Biochemist: The target is a bacterial YCII-related domain-containing protein, or possibly one domain of it: MARAQLLQFIYTLEPVRPEVVTDPNVWTEKDEQTFQRHWAYLSKATEEGIVILAGRAQDGQGPAICVFEAKSEAEARTFMESDPFVAEGFARARLHPFRVALQRKQKI

The starting binder is a nanobody: EVQLVESGGGLVQTGDSLRLSCAASGSTYDLPSPAWFRQAPGKQRELVARVIAFDLTGYADFAKVRFTISRDTAKQTVYLQMSSLRPEDTAVYYCAVRILTDYYWGQGTQVTVSS

Co-folded model of the target and the binder:
């Protein structure tokens, strides 16, 4: 039996309501709970080694991204769609096949 | 397990500034929702300032002008810069973080503002 090889993917996230990026007063408790589930989802996936890197631009204009591994594009799409930001309608996501071309060594 | 340790409290005079620090330890690089609360003697604990998603900040009305929450993710440290302090700001100040539905609290640091 051959071992399954992992492919790499990136998805971007864009909030459905753009004002959530700049205005704390538009956030509801429901929004904050969705964020907390999103954080837990990606944190667990990072601890398990599925997520290679997750982050977001700090200028209010650039993307939020998740770089991760999956066995197929179908599985990658399931992972992206299971992100609570996507599943609960907080953000739209777009998936792309990806390749980590360079990665620095961990600083001590 | 997240551990939070506050520092920077003390006795100051009306009009002084003070910077509180909250050191976090754990496996994560960022805290998801850090906040500062305070509790004066005989009063309920109340929110002072918080960071939510996208590094947005929210403040209680009494803090909007005079206090600033910030963080340094490289040091896993959250700050509360307080200026124009008044005797009614006298309280124990607590660092907190929300993870899912739970809050995790530090032990608190005393701030006392004299006339």
């Amino acid at each position: 039996m051959a071992r399954a090889q992992l492919l790499q993917f990136i998805y971007t996230l864009e909030p459905v309501r753009p004002e959530v990026v700049t205005d704390p007063n538009v956030w509801t408790e429901k929004d904050e709970q969705t964020f907390q589930r999103h954080w837990a989802y990606l944190s667990k996936a990072t601890e398990e080694g599925i997520v290679i890197l997750a982050g977001r631009a700090q200028d209010g204009q650039g993307p939020a991204i998740c770089v991760f591994e999956a066995k197929s594009e179908a599985e990658a799409r399931t992972f992206m769609e299971s992100d609570p930001f996507v599943a609960e309608g907080f953000a739209r996501a777009r998936l792309h096949p990806f390749r980590v071309a360079l990665q620095r060594k961990q600083k001590i | 397990e997240v551990q939070l340790v506050e520092s920077g409290g003390g006795l100051v005079q009306t009009g002084d500034s003070l910077r509180l620090s909250c050191a976090a330890s754990g496996s994560t690089y960022d805290l998801p929702s850090p906040a500062w609360f305070r509790q004066a003697p005989g009063k309920q604990r109340e929110l002072v300032a918080r960071v939510i998603a996208f590094d947005l900040t929210g403040y209680a009305d009494f803090a909007k002008v005079r206090f600033t929450i910030s963080r340094d993710t490289a040091k896993q440290t959250v700050y509360l810069q307080m200026s124009s302090l008044r005797p009614e700001d006298t309280a124990v100040y607590y660092c907190a973080v929300r993870i899912l539905t739970d809050y995790y609290w530090g032990q608190g640091t005393q701030v006392t503002v004299s006339s």

Where do they meet?

Structural biologist: On a largely helical face. The target offers a nonpolar stretch from Val20 to Pro24, the aromatics Trp27, Phe35, Trp39, Phe85 and Phe90, and polar groups including Glu29, Glu32, Gln36 and Arg56. The binder's CDR2 lies against Val20, Val21, Pro24, Trp27 and Arg56, while CDR1 and CDR3 meet the helix carrying Gln36. Numbering runs sequentially along each chain, with no antibody scheme. Every structure and binding outcome here is a computational estimate, and none has been measured.

Biochemist: Which way does binding move with P32A+S33R+L56F?

Structural biologist: Sharply downward, by prediction. Originally the binder's CDR1 rests Pro32 on target Trp39 and hydrogen-bonds Ser33 to target Gln36, while its CDR2 Leu56 lies on target Val21, Thr22 and Pro24. The mutant cannot be placed reliably, so there are no new contacts to read, and no single substitution can be blamed.

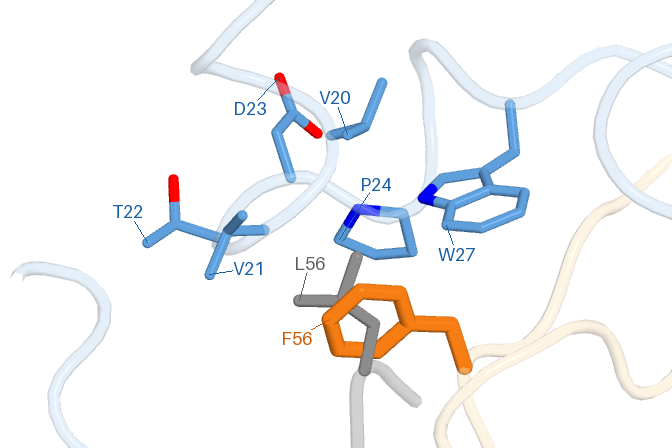
L56F is shown near target Val20 to Pro24 and Trp27, with the old side chain gray, the new one orange and target residues blue. Each close-up shows one of several predicted models, with close polar atoms joined by dashes; the text goes by what most predictions agree on, which may be fewer bonds.

Biochemist: Predict how L56F alone shifts affinity.

Structural biologist: Affinity likely drops. The ring covers more of the target than leucine does, adding Val20 and Asp23. But binder Ile52 loses target Pro24, binder Phe54 loses target Val20, and binder Arg98 loses its salt bridge to target Glu32. The extra bulk seems to displace its neighbors. The starting sequence remains the working design.

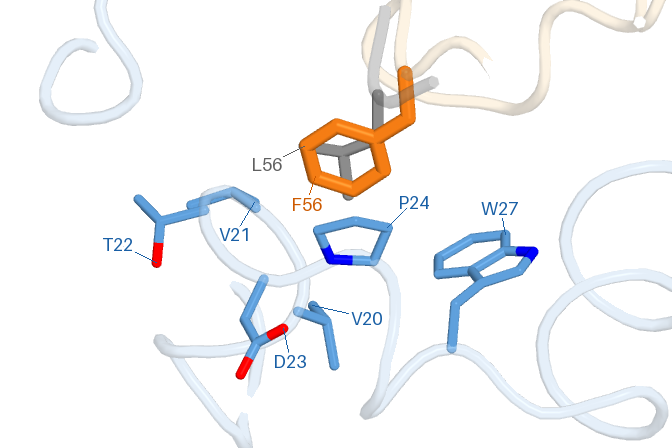
L56F is shown beside target Val20 to Pro24 and Trp27.

Biochemist: Evaluate A53G+F54L+D55G: better, worse or equivalent?

Structural biologist: A better binder, as modelled. In CDR2, Gly53 trades alanine's packing on target Trp27 and Phe35 for a backbone hydrogen bond to target Glu32. Binder Phe54 touched target Val20, Val21, Trp27, Arg56 and Phe90; leucine instead sits against Trp27, Phe35, Arg56 and Phe85, and its backbone hydrogen-bonds to Arg56. Binder Gly55 gives up aspartate's salt bridge to that arginine. Glycines may let the loop settle differently, though the credit belongs to the set. This becomes the working design.

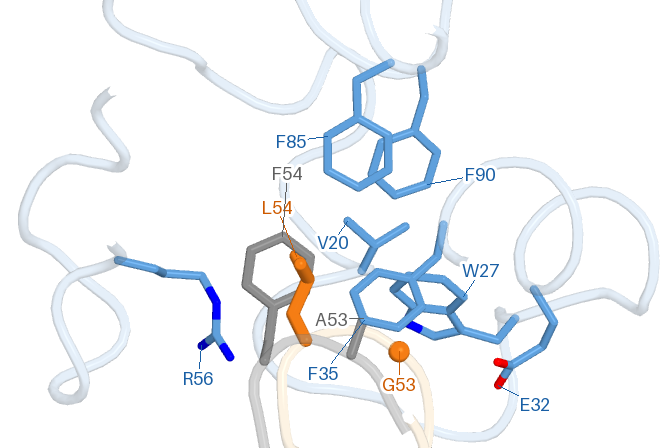
F54L and A53G are shown among target Trp27, Glu32, Phe35, Arg56 and Phe85.

Biochemist: Where does Y29R take binding?

Structural biologist: Downward, in the prediction. The binder's CDR1 Tyr29 lies against target Thr46, whereas arginine only grazes target Gln106. A flexible, charged chain is probably a poor replacement for the ring's packing surface.

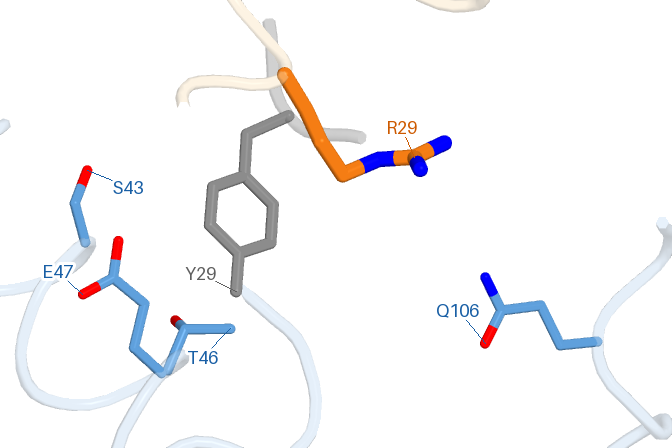
Y29R is shown with target Ser43, Thr46, Glu47 and Gln106.

Biochemist: What shift do you expect from P32F?

Structural biologist: Affinity likely falls a long way. In the working design, binder Pro32 nestles against target Phe35 and Trp39. Phenylalanine keeps Trp39 but swaps Phe35 for Gln36, and the binder's CDR3 Leu100 stops packing on Gln36. CDR2 gains some contacts, apparently without compensating. I infer that proline's compact shape, and perhaps its rigid backbone, suits this spot.

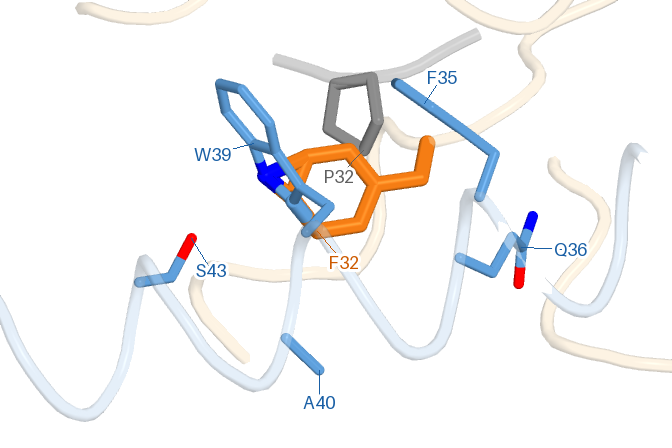
P32F is shown against target Phe35, Gln36 and Trp39.

Biochemist: Is S33D better, worse or equivalent?

Structural biologist: Predicted to be much worse. Aspartate keeps serine's hydrogen bond to target Gln36 but puts a negative charge near target Glu32. That repulsion plausibly outweighs the packing gained elsewhere by binder Asp30, Leu54 and Leu56.

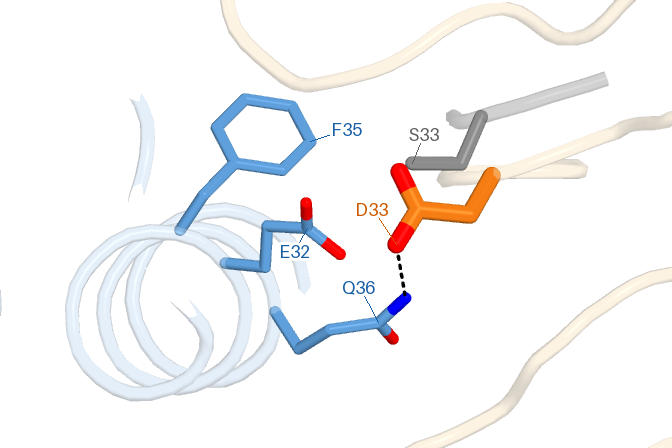
S33D is shown near target Glu32, Phe35 and Gln36.

Biochemist: Which direction does binding go with G53Y?

Structural biologist: The prediction points downward. Binder Gly53 has just its backbone bond to target Glu32. Tyrosine reaches target Trp27, Phe35, Arg56 and Phe85, with a backbone bond to Arg56. But binder Leu54 already uses that space: it loses target Trp27 and Phe85 and moves toward Val20 and Val21. Binder Arg50 also loses its salt bridge to target Glu32. The ring appears to compete with its own neighbor.

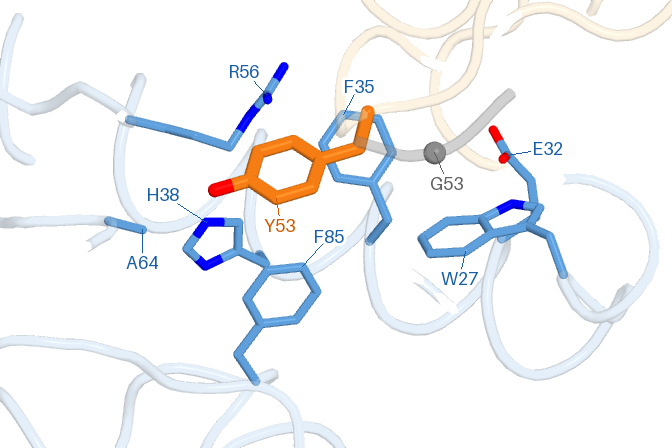
G53Y is shown among target Trp27, Glu32, Phe35, Arg56 and Phe85.

Biochemist: Predict the effect of D30M on affinity.

Structural biologist: It likely drops. The binder's CDR1 Asp30 only brushes target Trp39, and methionine packs against it. That looks chemically reasonable, so the contacts don't explain the decline.

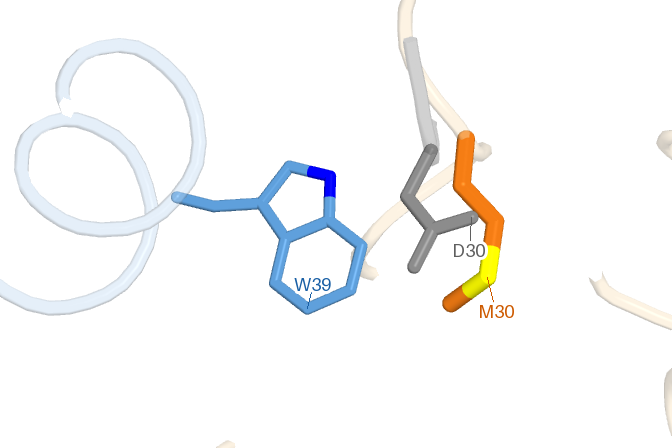
D30M is shown beside target Trp39, with the old binder laid onto the new pose.

Biochemist: How does L54S compare?

Structural biologist: It is modelled as a worse binder. Serine keeps the backbone bond to target Arg56 but loses leucine's packing on target Trp27, Phe35, Arg56 and Phe85. That suggests the nonpolar side chain itself matters, as one would expect among aromatic rings.

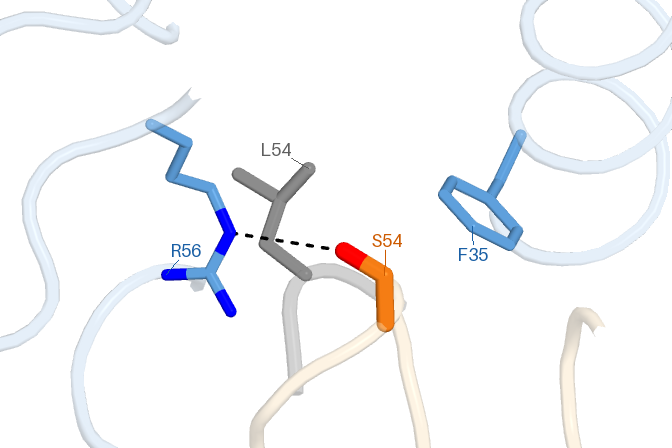
L54S is shown near target Phe35 and Arg56, with the old binder laid onto the new pose.

Biochemist: Which way does binding move with P32K+I52Y+G55W?

Structural biologist: Steeply downward, as computed. In the working design, binder Pro32 sits on target Phe35 and Trp39, binder Ile52 sits on target Trp27, and binder Gly55 hardly reaches target Arg56. With all three enlarged, no trustworthy arrangement emerges. Crowding is plausible, but the individual effects can't be separated.

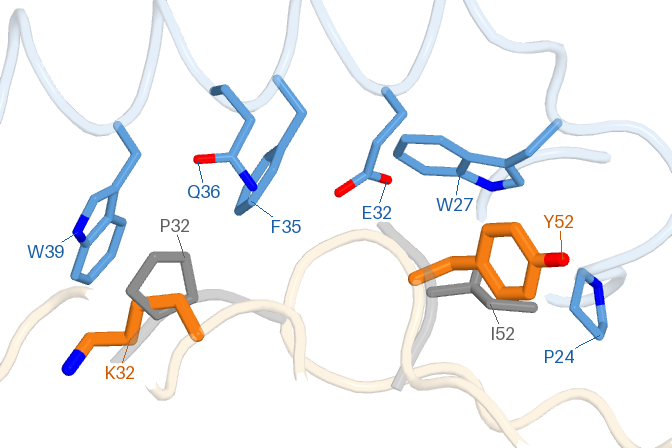
P32K and I52Y are shown with target Pro24, Trp27, Glu32, Phe35, Gln36 and Trp39.

Biochemist: How should G58K shift affinity?

Structural biologist: Affinity likely rises. The binder's CDR2 Gly58 makes no consistent contact, while lysine lies against target Pro24, presumably through its hydrocarbon stem. Binder Leu54 also gains target Val20, Val21 and Phe90, so the whole loop may be better seated. No salt bridge appears for the lysine. K58 joins the working design.

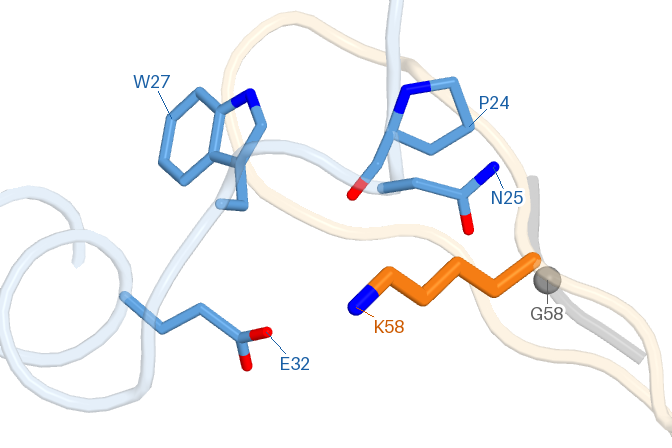
G58K is shown near target Pro24, Asn25, Trp27 and Glu32.

Biochemist: Evaluate S33T.

Structural biologist: A better binder, by prediction. Threonine preserves the hydrogen bond to target Gln36 and adds packing on target Phe35. Its extra methyl group seems to supply nonpolar contact while the side chain stays small and neutral beside target Glu32. We carry it forward.

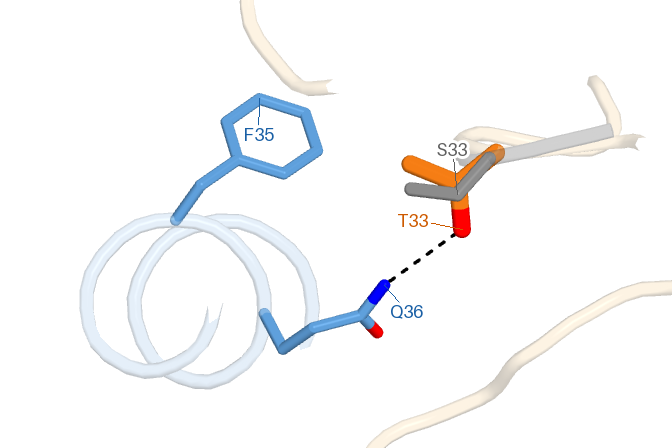
S33T is shown against target Phe35 and Gln36.

Biochemist: Where does binding go with D30E+L54I+G55Q?

Structural biologist: Downward, the prediction says. Binder residues 30 and 55 previously made only glancing contact. Now Glu30 forms a salt bridge with target Arg56, and Gln55 hydrogen-bonds to target Arg56 and Gln58. However, binder Ile54 lies on target Phe35, Trp39 and Arg56, giving up leucine's backbone bond and its contacts with Val20, Val21, Trp27, Phe85 and Phe90. Binder Ile52 loses target Pro24 too. The new polar bonds may not repay that lost packing, though no one substitution is isolated.

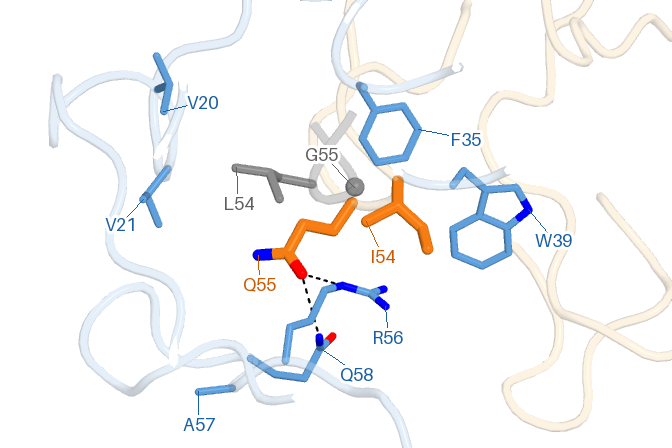
L54I and G55Q are shown with target Val20, Val21, Phe35, Trp39, Arg56 and Gln58.

Biochemist: Predict what K58G does to affinity.

Structural biologist: It likely drops. Returning to glycine removes the contact with target Pro24, and binder Ile52 slips off target Glu32. This supports lysine's contribution, now with binder Thr33 present.

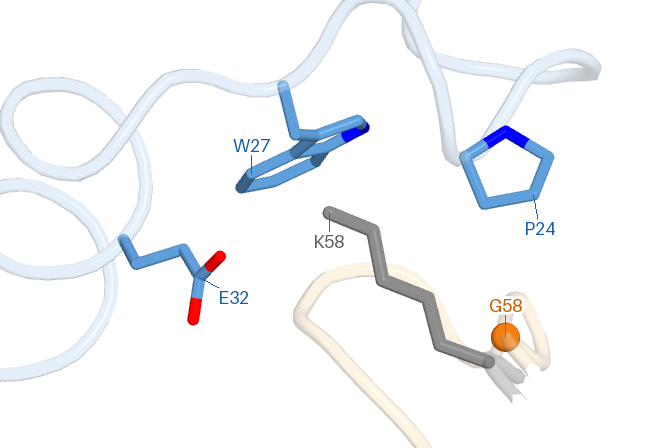
K58G is shown near target Pro24, Trp27 and Glu32.

Biochemist: Is T33S+G53A+T57P better, worse or equivalent?

Structural biologist: Far worse, as modelled. Binder Ser33 still bonds to target Gln36 but leaves Phe35. Binder Ala53 packs on target Trp27 and Phe35, which glycine only skims, and binder residue 57 stays at the fringe of target Pro24 as either threonine or proline. Meanwhile binder Leu54 loses target Phe85 and Phe90, and binder Leu56 loses target Asp23. A stiffer CDR2 may seat the leucines less well, but the blame can't be divided.

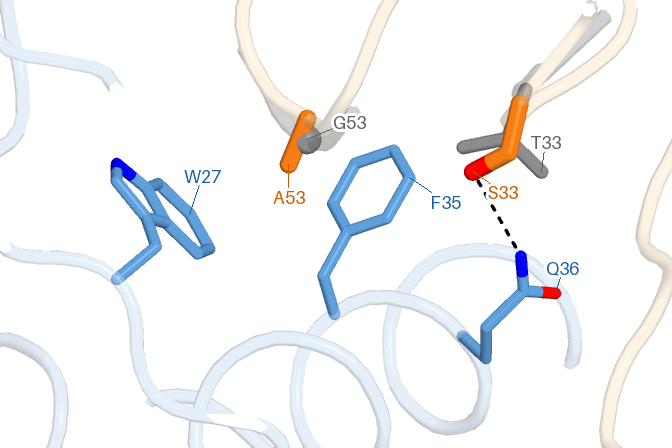
T33S and G53A are shown with target Trp27, Phe35 and Gln36.

Biochemist: Which direction does binding take with T33S+L54F+K58G?

Structural biologist: A long way downward, by prediction. Binder residue 33 loses target Phe35, and binder residue 58 loses target Pro24. Binder Phe54 retains the aromatic contacts and the backbone bond to target Arg56 but misses Val20 and Val21. Binder Pro32, Ile52 and Leu56 also lose target Phe35, Glu32 and Trp27, respectively. Serine and glycine each fared less well in single comparisons, so the phenylalanine's share is uncertain.

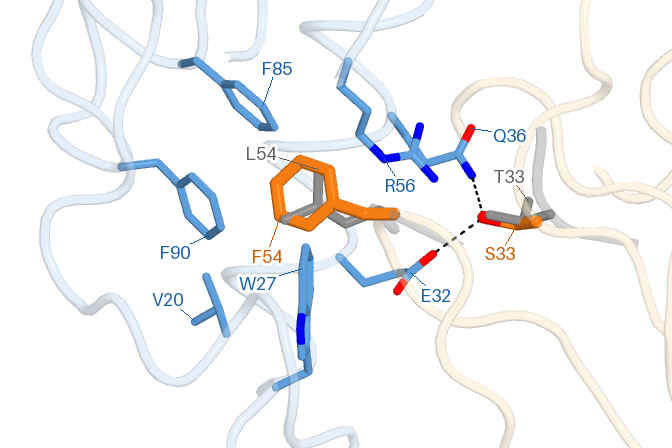
L54F and T33S are shown with target Val20, Trp27, Gln36, Arg56, Phe85 and Phe90.

Biochemist: Which design comes out best overall?

Structural biologist: The one carrying S33T+A53G+F54L+D55G+G58K. It is predicted to bind far better than the start, with a confidently modelled interface. Its sequence is: EVQLVESGGGLVQTGDSLRLSCAASGSTYDLPTPAWFRQAPGKQRELVARVIGLGLTKYADFAKVRFTISRDTAKQTVYLQMSSLRPEDTAVYYCAVRILTDYYWGQGTQVTVSS

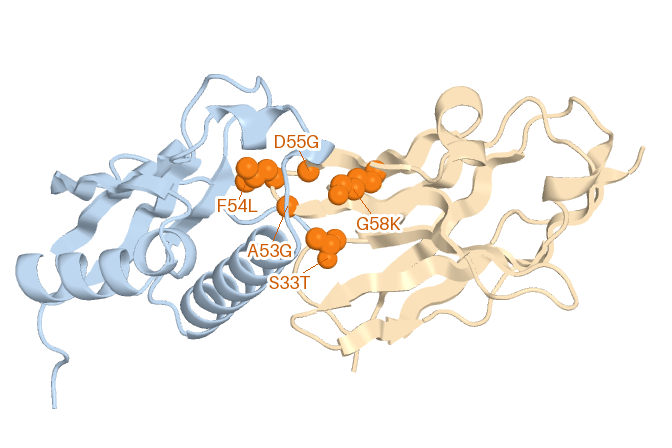
The whole final complex is shown with the target pale blue, the binder pale orange and the side chains that differ from the start as orange spheres.

Biochemist: So what does this target want from a binder?

Structural biologist: The predictions favor a closely fitted, mostly nonpolar CDR2. Binder Leu54 sits among target Val20, Val21, Trp27, Phe85 and Phe90, with its backbone bonded to Arg56 and a glycine on either side. Binder Ile52, Leu56 and Lys58 gather around target Pro24.

In the binder's CDR1, they favor tyrosine at 29 against target Trp39 and Thr46, compact proline at 32 against Phe35 and Trp39, and small, neutral threonine at 33, which both bonds to Gln36 and touches Phe35. Binder Arg50 and Arg98 pair with target Glu32 and Glu29, and the backbones of binder Arg98 and Leu100 bond to target Gln36, although those positions are never varied here.

The predictions disfavor aromatic bulk at binder positions 32, 53 and 56, negative charge at 33, a small polar residue at 54, arginine at 29, methionine at 30 and glycine at 58. Added contacts tend to help when the neighboring residues keep theirs, and they are no guarantee of stronger predicted binding.